Biochemist: The target is a YqcC-like domain-containing protein: MSDQAEVYDELAAALRELEATMRATNLWRMEEPEARAFNSQQPFCIDTMSMPQWLRYIFIARLQILVDNRAPLPASCDVAPAVDAWLIQDGAGAQDRALMKKVVEDIDRLVTHN

The starting antibody Fv is: VH: QVQLQESGPGLVKPSETLSLTCTVSGFSVSGSGWHWVRQAPGKGLEWLGVIEEGVWTQYNTPFTSRLTISVDTSKNQFSLKLSSVTAADTAVYYCAREVPYYFEHWGQGTLVTVSS VL: EIVLTQSPDFQSVTPKEKVTITCRASQSVSNRLHWYQQKPDQSPKLLIKHASTLESGIPSRFSGSGSGTDFTLTINSLEAEDAATYYCQQGFIEPYTFGQGTKLEIK

In silico complex, binder last:
């Protein structure tokens, strides 16, 4: 069978790890953004919501739907650098940054190289 | 307030590359998903693909080998290149801005004819 | 790919009548089904988002309903200006897809 079925299982596991890491680093409990926040003029909606809000309510939500439906994955995904940059700006400690960077890099790799 | 305008050659020869640009005003091309949708004469709407700069790109399955969508942030534009065109690629091409998960803003459309 | 099937393909309608257009999805799209109006030589215009939410500036005679696989666009008292082609679009899974369209004409 194709490696495609493995990618969806691995991606599902990686999404669970991202949620778990966000909970462990106190980034998960965020209010859902108002609808107008999605009319952002910046990448990742950074001018209208926080990176944790974008990760939870946009990134994870979109990928989970794709995994659940075995739908075509995006041609490219490169989110980890933006997450790390945001965490630096937010004053996150090196351990939290390393954990978050790793789990998002795993997702970027799985999506882009599927 | 947000305006999208397609531009590019209206005539393309078979086997060549169709190239279009969408100029965005009133909104930064760095935000949102930016889509291309086409409509063959007398036919319905066909989604071609999306770019969300620095985040994600996706192409409709029939076009994955021929289609490239890209962004030029310095000009506030995004563009489409469709290689190896045939008469079947004759259509009005629209650019559109997504507000998840619908198209709130559309360009006026540009007809591209593929003919010798 | 999610296929959207609209019904009817074409309808000729008298002003002031109620018009119902249906859209059936080949799998559940939750509430991520949207409706557009397209007049000749114009780009599509958003009418209804998320199955039932009326877009700002759209007359209240337009309404949408449904979830999952079966959706309906209703025009409660047709106006002459409503002569157009109507499309449903799913935004649940890329590639996004459109119905084949429903053309309404005025008698």
């Amino acid at each position: 069978m194709s490696d495609q079925a493995e990618v969806y299982d691995e991606l599902a596991a990686a999404l669970r790890e991202l949620e778990a890491t966000m909970r462990a680093t106190n980034l998960w409990r965020m209010e859902e953004p108002e609808a107008r926040a999605f009319n952002s003029q910046q990448p990742f909606c950074i001018d209208t919501m926080s990176m944790p809000q974008w990760l939870r309510y946009i990134f994870i939500a979109r990928l989970q739907i794709l995994v659940d439906n075995r739908a075509p994955l995006p041609a490219s995904c490169d989110v980890a650098p933006a997450v790390d940059a945001w965490l630096i700006q937010d004053g996150a400690g090196a351990q939290d940054r390393a954990l978050m960077k790793k789990v998002v890099e795993d997702i970027d790799r799985l999506v882009t190289h599927n | 307030q947000v305006q999208l305008q397609e531009s590019g050659p209206g005539l393309v020869k078979p086997s060549e590359t169709l190239s279009l640009t969408c100029t965005v005003s009133g909104f930064s091309v760095s935000g949102s998903g930016w889509h291309w949708v086409r409509q063959a004469p007398g036919k319905g709407l066909e989604w071609l693909g999306v770019i969300e700069e620095g985040v994600w790109t996706q192409y409709n399955t029939p076009f994955t080998s021929r289609l490239t969508i890209s962004v030029d942030t310095s000009k506030n534009q995004f563009s489409l290149k469709l290689s190896s065109v045939t008469a079947a690629d004759t259509a009005v091409y629209y650019c559109a801005r997504e507000v998840p998960y619908y198209f709130e803003h559309w360009g006026q459309g540009t007809l591209v004819t593929v003919s010798s | 790919e999610i296929v959207l099937t609209q019904s009817p393909d074409f309808q000729s309608v008298t002003p002031k009548e109620k018009v119902t257009i249906t859209c059936r999805a080949s799998q559940s799209v939750s509430n991520r089904l949207h409706w557009y109006q397209q007049k000749p030589d114009q780009s599509p215009k958003l009418l209804i988002k998320h199955a039932s939410t009326l877009e700002s500036g759209i007359p209240s005679r337009f309404s949408g309903s449904g979830s999952g696989t079966d959706f309906t666009l209703t025009i409660n008292s047709l106006e002459a200006e409503d002569a157009a082609t109507y499309y449903c679009q799913q935004g649940f899974i890329e590639p996004y897809t459109f119905g084949q369209g429903t053309k309404l004409e005025i008698k």

Structural biologist: All structures and effects on binding here are computed, reflecting a prediction model's assessment of the interface rather than any measurement.

Biochemist: Numbering each chain sequentially, what happens with VH Phe27 to Ile plus VH Ser28 to Phe, in CDR-H1?

Structural biologist: The pair is predicted to diminish binding. Originally, VH Phe27 rests against target loop residues Ser40 and Gln41, while VH Ser28 only grazes that glutamine. The candidate cannot be placed reliably, so its contacts offer no explanation.

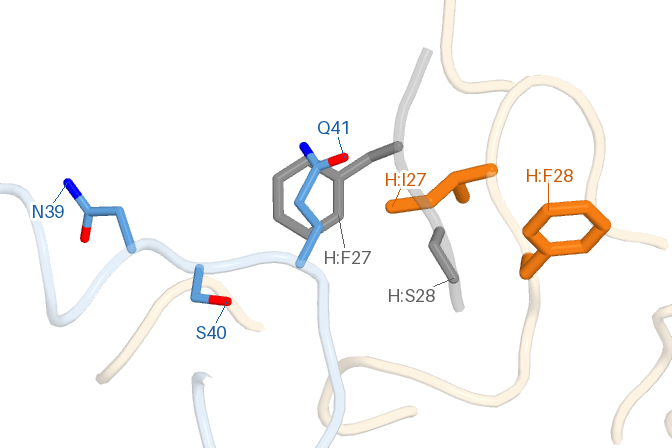
VH Phe27 to Ile and Ser28 to Phe near target Asn39, Ser40 and Gln41, with old side chains gray, new ones orange and target residues blue. Dashes in these pictures mark polar contacts in a single prediction; a bond that most other predictions lack is treated as absent in the text.

Biochemist: What about VH Thr57 to Ile, in CDR-H2?

Structural biologist: Computed binding goes up sharply, making this the current lead. Threonine forms a backbone-to-backbone hydrogen bond with Ala75, in a target strand. Isoleucine keeps it, extends the pairing to target Ser76 and packs against Ala75. Elsewhere, VH Tyr59 now meets target Ala75, and VL Pro95 meets target Pro72. A branched, nonpolar side chain probably helps seat this segment along the strand.

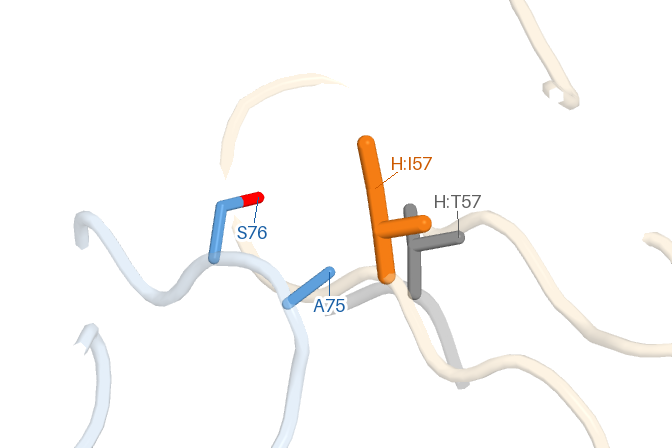
VH Thr57 to Ile beside target Ala75 and Ser76.

Biochemist: And VH Gln58 to Phe, with VL Ile93 to Val in CDR-L3?

Structural biologist: Computed binding is essentially unchanged, so neither is kept. VH position 58 trades hydrogen bonds to the backbone of target Pro72 and Leu73 for packing against Leu66, Leu73 and Pro74. The smaller VL valine keeps target Ile65 and gains Leu66, but loses Asn69 and Ala71. VH Trp56 gains target Phe59, and VL Glu94 recovers its original salt bridge to target Arg62. Gains and losses may cancel.

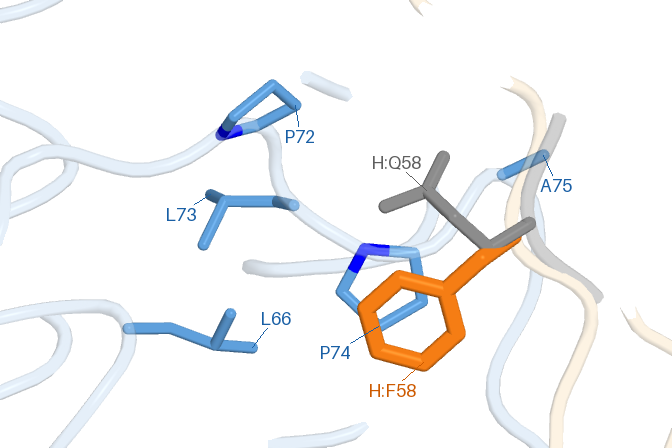
VH Gln58 to Phe with target Leu66 and Pro72 through Ala75.

Biochemist: How does VH Phe27 to Tyr fare?

Structural biologist: It underperforms the current lead in silico. Either ring lies against target Gln41, so the contacts don't reveal why the added hydroxyl is unfavorable.

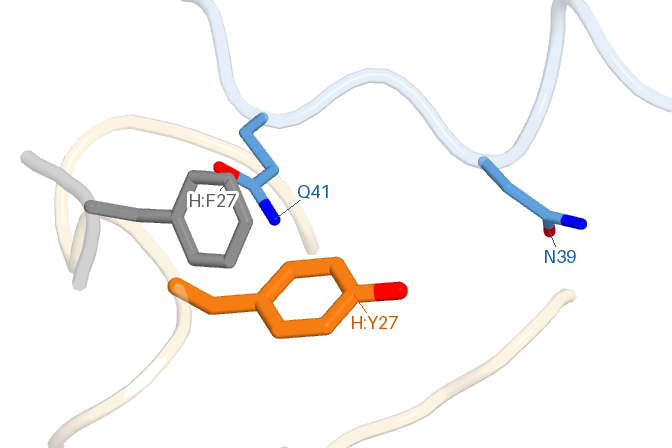
VH Phe27 to Tyr near target Asn39 and Gln41.

Biochemist: What about VH Ile57 to Asn with VL Phe92 to Asp, in CDR-L3?

Structural biologist: The predicted effect is strongly negative, and no dependable binding arrangement emerges. In the current lead, VH Ile57 covers target Ala75 and VL Phe92 leans on target Ile65, in a helix. Polar replacements plausibly suit these nonpolar partners poorly, though the swaps' effects can't be separated.

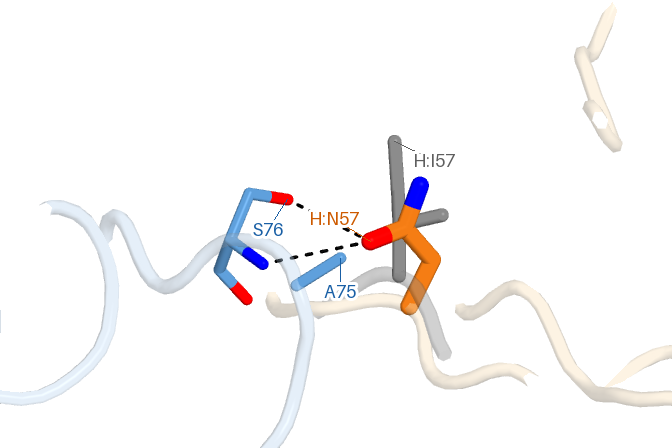
VH Ile57 to Asn beside target Ala75 and Ser76.

Biochemist: And VH Gln58 to Tyr, with VH Pro100 to Asn in CDR-H3?

Structural biologist: This is predicted to boost binding, and both swaps join the current lead. VH Tyr58 packs against target Leu66, Pro72, Leu73 and Pro74 while retaining the hydrogen bond to the Pro72 backbone, which phenylalanine lacks. VH Asn100 preserves proline's contact with target Phe38 and adds a hydrogen bond to Asn39. VL Ile93 gains target Leu66 and the VL Glu94 salt bridge returns, although VL Pro95 leaves target Pro72. Combining packing with hydrogen bonding may help at either swapped position.

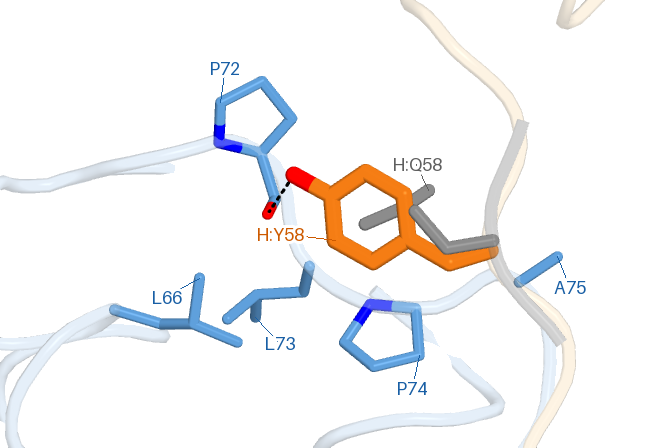
VH Gln58 to Tyr with target Leu66 and Pro72 through Ala75.

Biochemist: What does VH Asn100 to Arg do?

Structural biologist: Computed binding goes down steeply. Arginine still contacts target Phe38 but loses the hydrogen bond to Asn39. This helical patch seems to suit a compact, neutral residue better than a long, charged one.

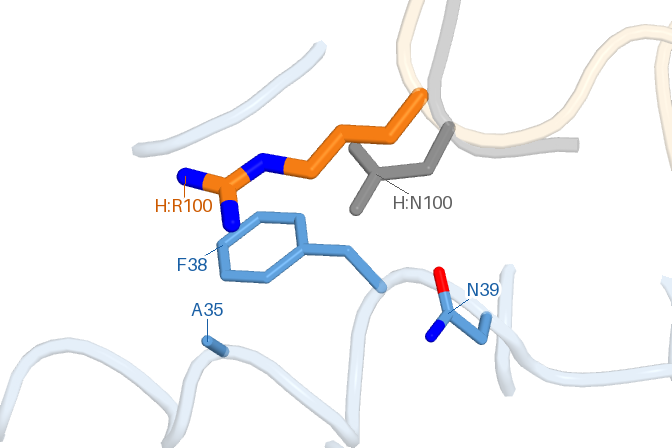
VH Asn100 to Arg near target Ala35, Phe38 and Asn39.

Biochemist: How about VH Val55 to Tyr and VH Trp56 to Asp, in CDR-H2?

Structural biologist: They are predicted to diminish binding greatly, leaving the antibody's placement uncertain. VH Val55 nestles against target Phe44, Trp54 and Val79, and VH Trp56 spans target Phe59, Arg62, Leu63, Pro74 and Cys77. Tyrosine may crowd the first site, while aspartate would put a small, charged group on a largely hydrophobic surface.

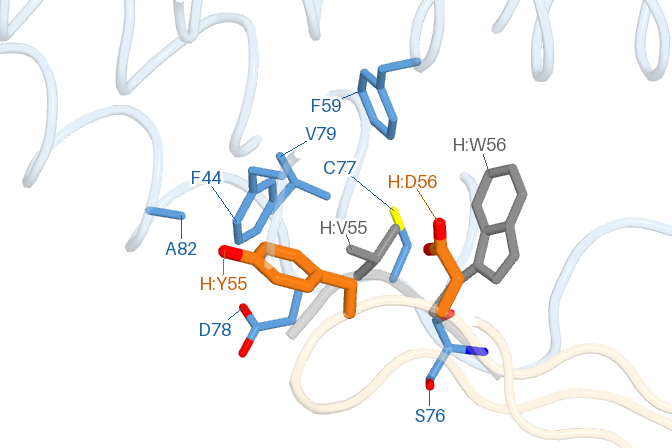
VH Val55 to Tyr and Trp56 to Asp, overlaid on the earlier design's pose, with target residues including Phe44, Phe59, Cys77 and Val79.

Biochemist: And VH Gly31 to Thr, in CDR-H1, with VL Phe92 to Val?

Structural biologist: The predicted effect is heavily negative, without a trustworthy model of the complex. VH Gly31 skims target Gln41, Gln42 and Pro43, perhaps leaving little room for branching. Valine may also cover target Ile65 less well than the VL ring does. Either could be responsible.

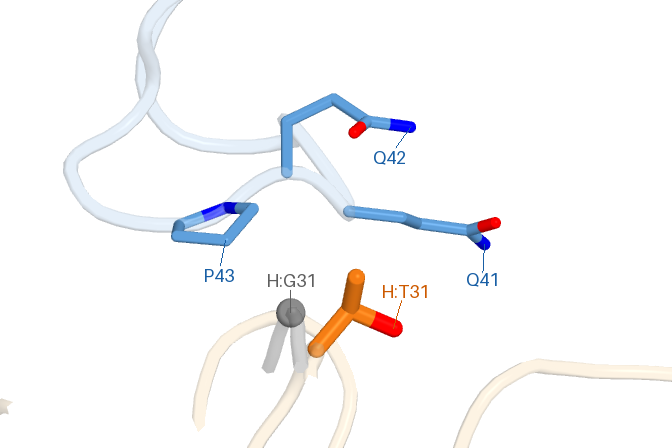
VH Gly31 to Thr beside target Gln41, Gln42 and Pro43.

Biochemist: What about VH Val55 to Ile with VH Tyr59 to Phe, both in CDR-H2?

Structural biologist: The candidate underperforms in silico. VH Ile55 keeps valine's hydrophobic partners and its backbone hydrogen bond with target Asp78, and VH Phe59 still touches target Ala75. These unchanged contacts leave the decline unexplained.

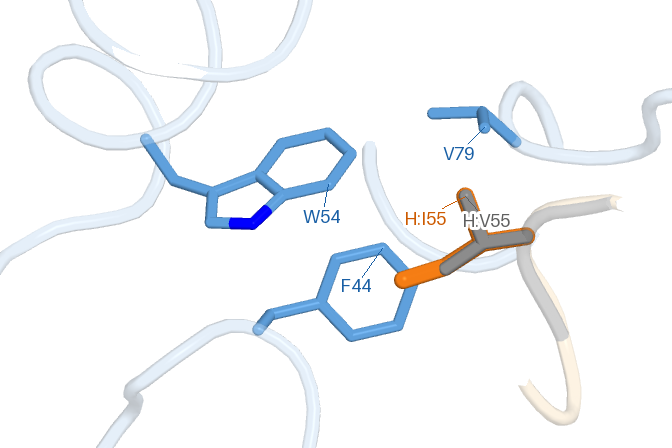
VH Val55 to Ile with target Phe44, Trp54 and Val79.

Biochemist: And VH Val99 to Tyr in CDR-H3, with VL Gln27 to Leu in CDR-L1?

Structural biologist: Computed binding goes down markedly. VH Tyr99 sits against target Asn39, as valine does. VL Leu27, however, cannot make glutamine's hydrogen bond to target Asn69 and scarcely reaches it. That loss could matter, as could tyrosine's bulk.

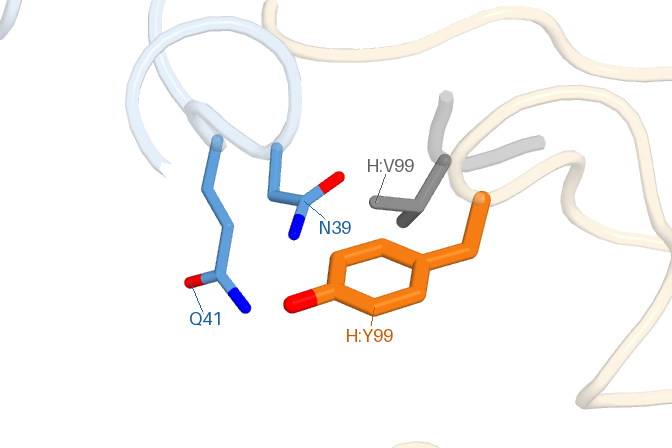
VH Val99 to Tyr near target Asn39 and Gln41.

Biochemist: What comes of VH Trp56 to Tyr plus VL Ile93 to Tyr?

Structural biologist: It underperforms by a wide margin in silico. VH Tyr56 keeps target Arg62, Pro74 and Cys77 and adds a hydrogen bond to Arg62, but loses Phe59 and Leu63. VL Tyr93 retains isoleucine's target partners, Ile65, Leu66, Asn69 and Ala71. I suspect tryptophan's broader ring is missed, though this pair doesn't isolate it.

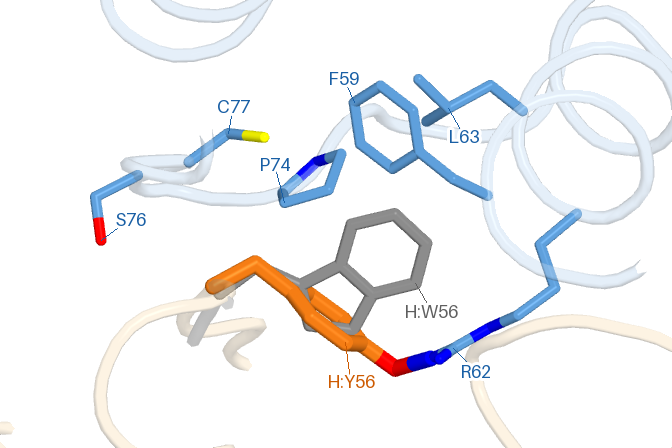
VH Trp56 to Tyr with target residues including Phe59, Arg62, Leu63 and Pro74.

Biochemist: How about VH Gly31 to Tyr with VL Ile93 to Trp?

Structural biologist: This is predicted to diminish binding severely, and no convincing orientation is found. Both swaps add bulk, one by target Gln41 through Pro43, the other by the target helix carrying Ile65. Crowding is possible at either site.

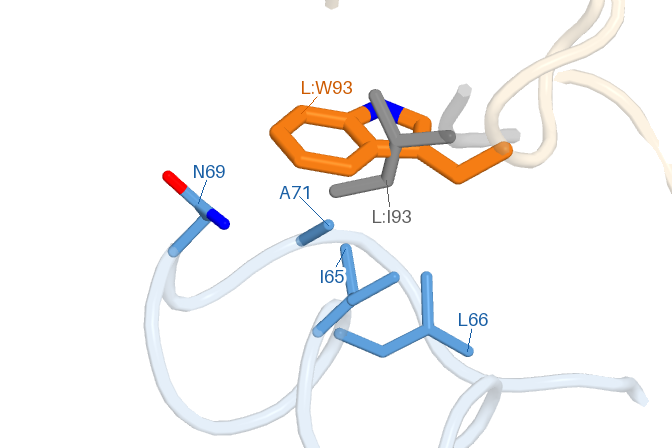
VL Ile93 to Trp near target Ile65, Leu66, Asn69 and Ala71.

Biochemist: And VL Phe92 to Tyr?

Structural biologist: The predicted effect is about neutral, and phenylalanine stays. Both rings contact target Ile65, and the hydroxyl appears to be tolerated without adding anything.

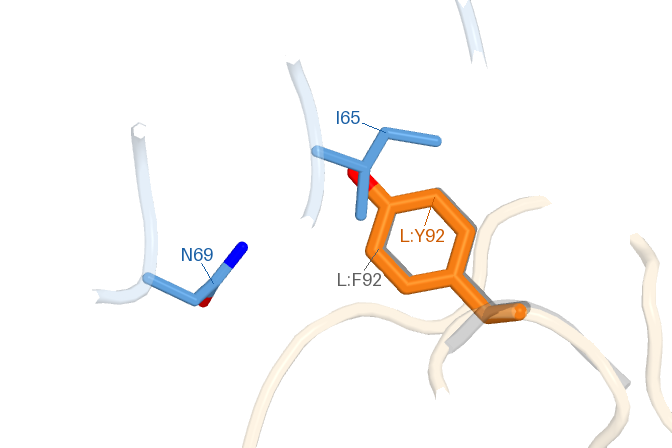
VL Phe92 to Tyr beside target Ile65 and Asn69.

Biochemist: What about VH Gly31 to Asn with VL Ile93 to His?

Structural biologist: Computed binding goes down. VH Asn31 turns glycine's glancing approach into packing against target Gln41, Gln42 and Pro43, with a hydrogen bond to the Gln41 backbone. VL His93 keeps target Ile65, Leu66 and Asn69 but loses Ala71. Histidine's polarity, or the loss of glycine's flexibility, may outweigh the new contacts.

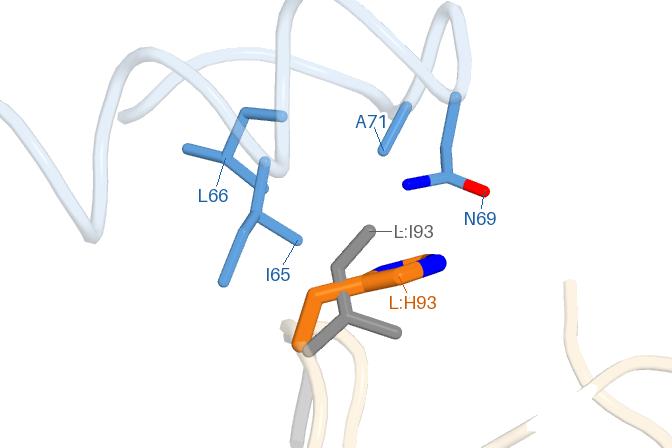
VL Ile93 to His near target Ile65, Leu66, Asn69 and Ala71.

Biochemist: And VH Phe27 to His, with VL Glu94 to Gln in CDR-L3?

Structural biologist: This candidate outperforms the current lead in silico and replaces it. VH His27 maintains ring packing against target Gln41 and adds a hydrogen bond to its backbone. VL Gln94 gives up the salt bridge to target Arg62, only brushing Arg62, Leu66 and Ala71. The bridge may be dispensable because VH Glu52 also pairs with that arginine, but neither swap can be credited alone.

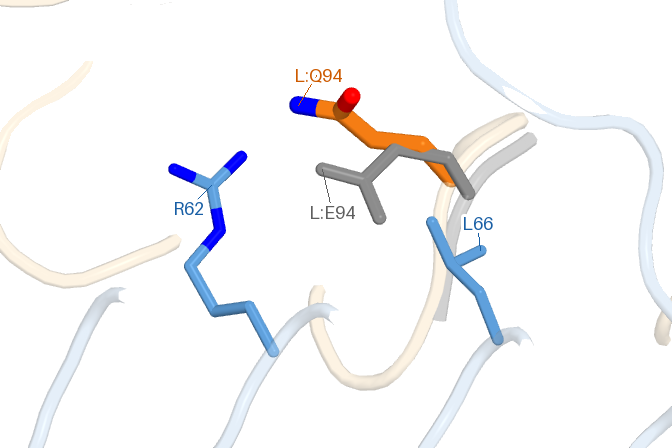
VL Glu94 to Gln near target Arg62 and Leu66.

Biochemist: Which design comes out best overall?

Structural biologist: That one, which far outperforms the start in silico and has a confidently predicted interface. It carries VH Phe27 to His, Thr57 to Ile, Gln58 to Tyr and Pro100 to Asn, plus VL Glu94 to Gln.

Its sequence is: VH: QVQLQESGPGLVKPSETLSLTCTVSGHSVSGSGWHWVRQAPGKGLEWLGVIEEGVWIYYNTPFTSRLTISVDTSKNQFSLKLSSVTAADTAVYYCAREVNYYFEHWGQGTLVTVSS VL: EIVLTQSPDFQSVTPKEKVTITCRASQSVSNRLHWYQQKPDQSPKLLIKHASTLESGIPSRFSGSGSGTDFTLTINSLEAEDAATYYCQQGFIQPYTFGQGTKLEIK

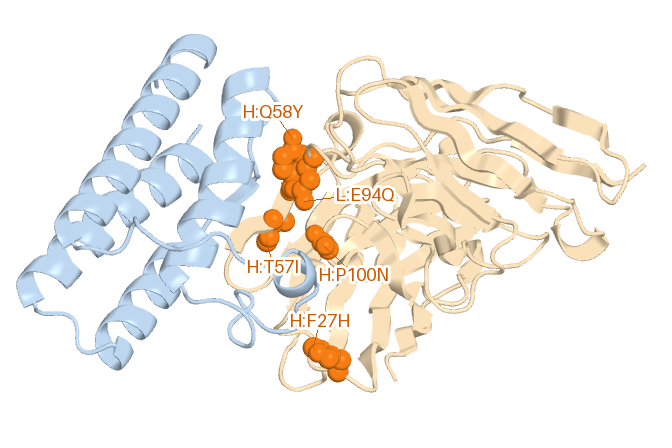
The whole final complex, with the target pale blue, the binder pale orange and side chains that differ from the start as orange spheres.

Biochemist: So what does this target want from a binder?

Structural biologist: The predictions favor a CDR-H2 that pairs its backbone with target Ala75, Ser76 and Asp78 while covering the nearby hydrophobic surface. In VH, that means compact Val55, broad Trp56, Tyr58 for both packing and hydrogen bonding, and nonpolar Ile57, the only gain traced to a single swap. Acidic VH Glu52 complements target Arg62.

Around that core, they favor modest polar side chains: VH His27 for target Gln41, VH Asn100 for target Asn39, and VL Gln27 for target Asn69. An aromatic ring at VL position 92 and aliphatic VL Ile93 cover target Ile65.

They argue against arginine at VH position 100 and tyrosine at VH position 27. Paired swaps suggest, less firmly, avoiding replacements for VH Trp56, polar residues at the hydrophobic contacts, and extra bulk at VH Gly31, Val55 and Val99 or VL Ile93.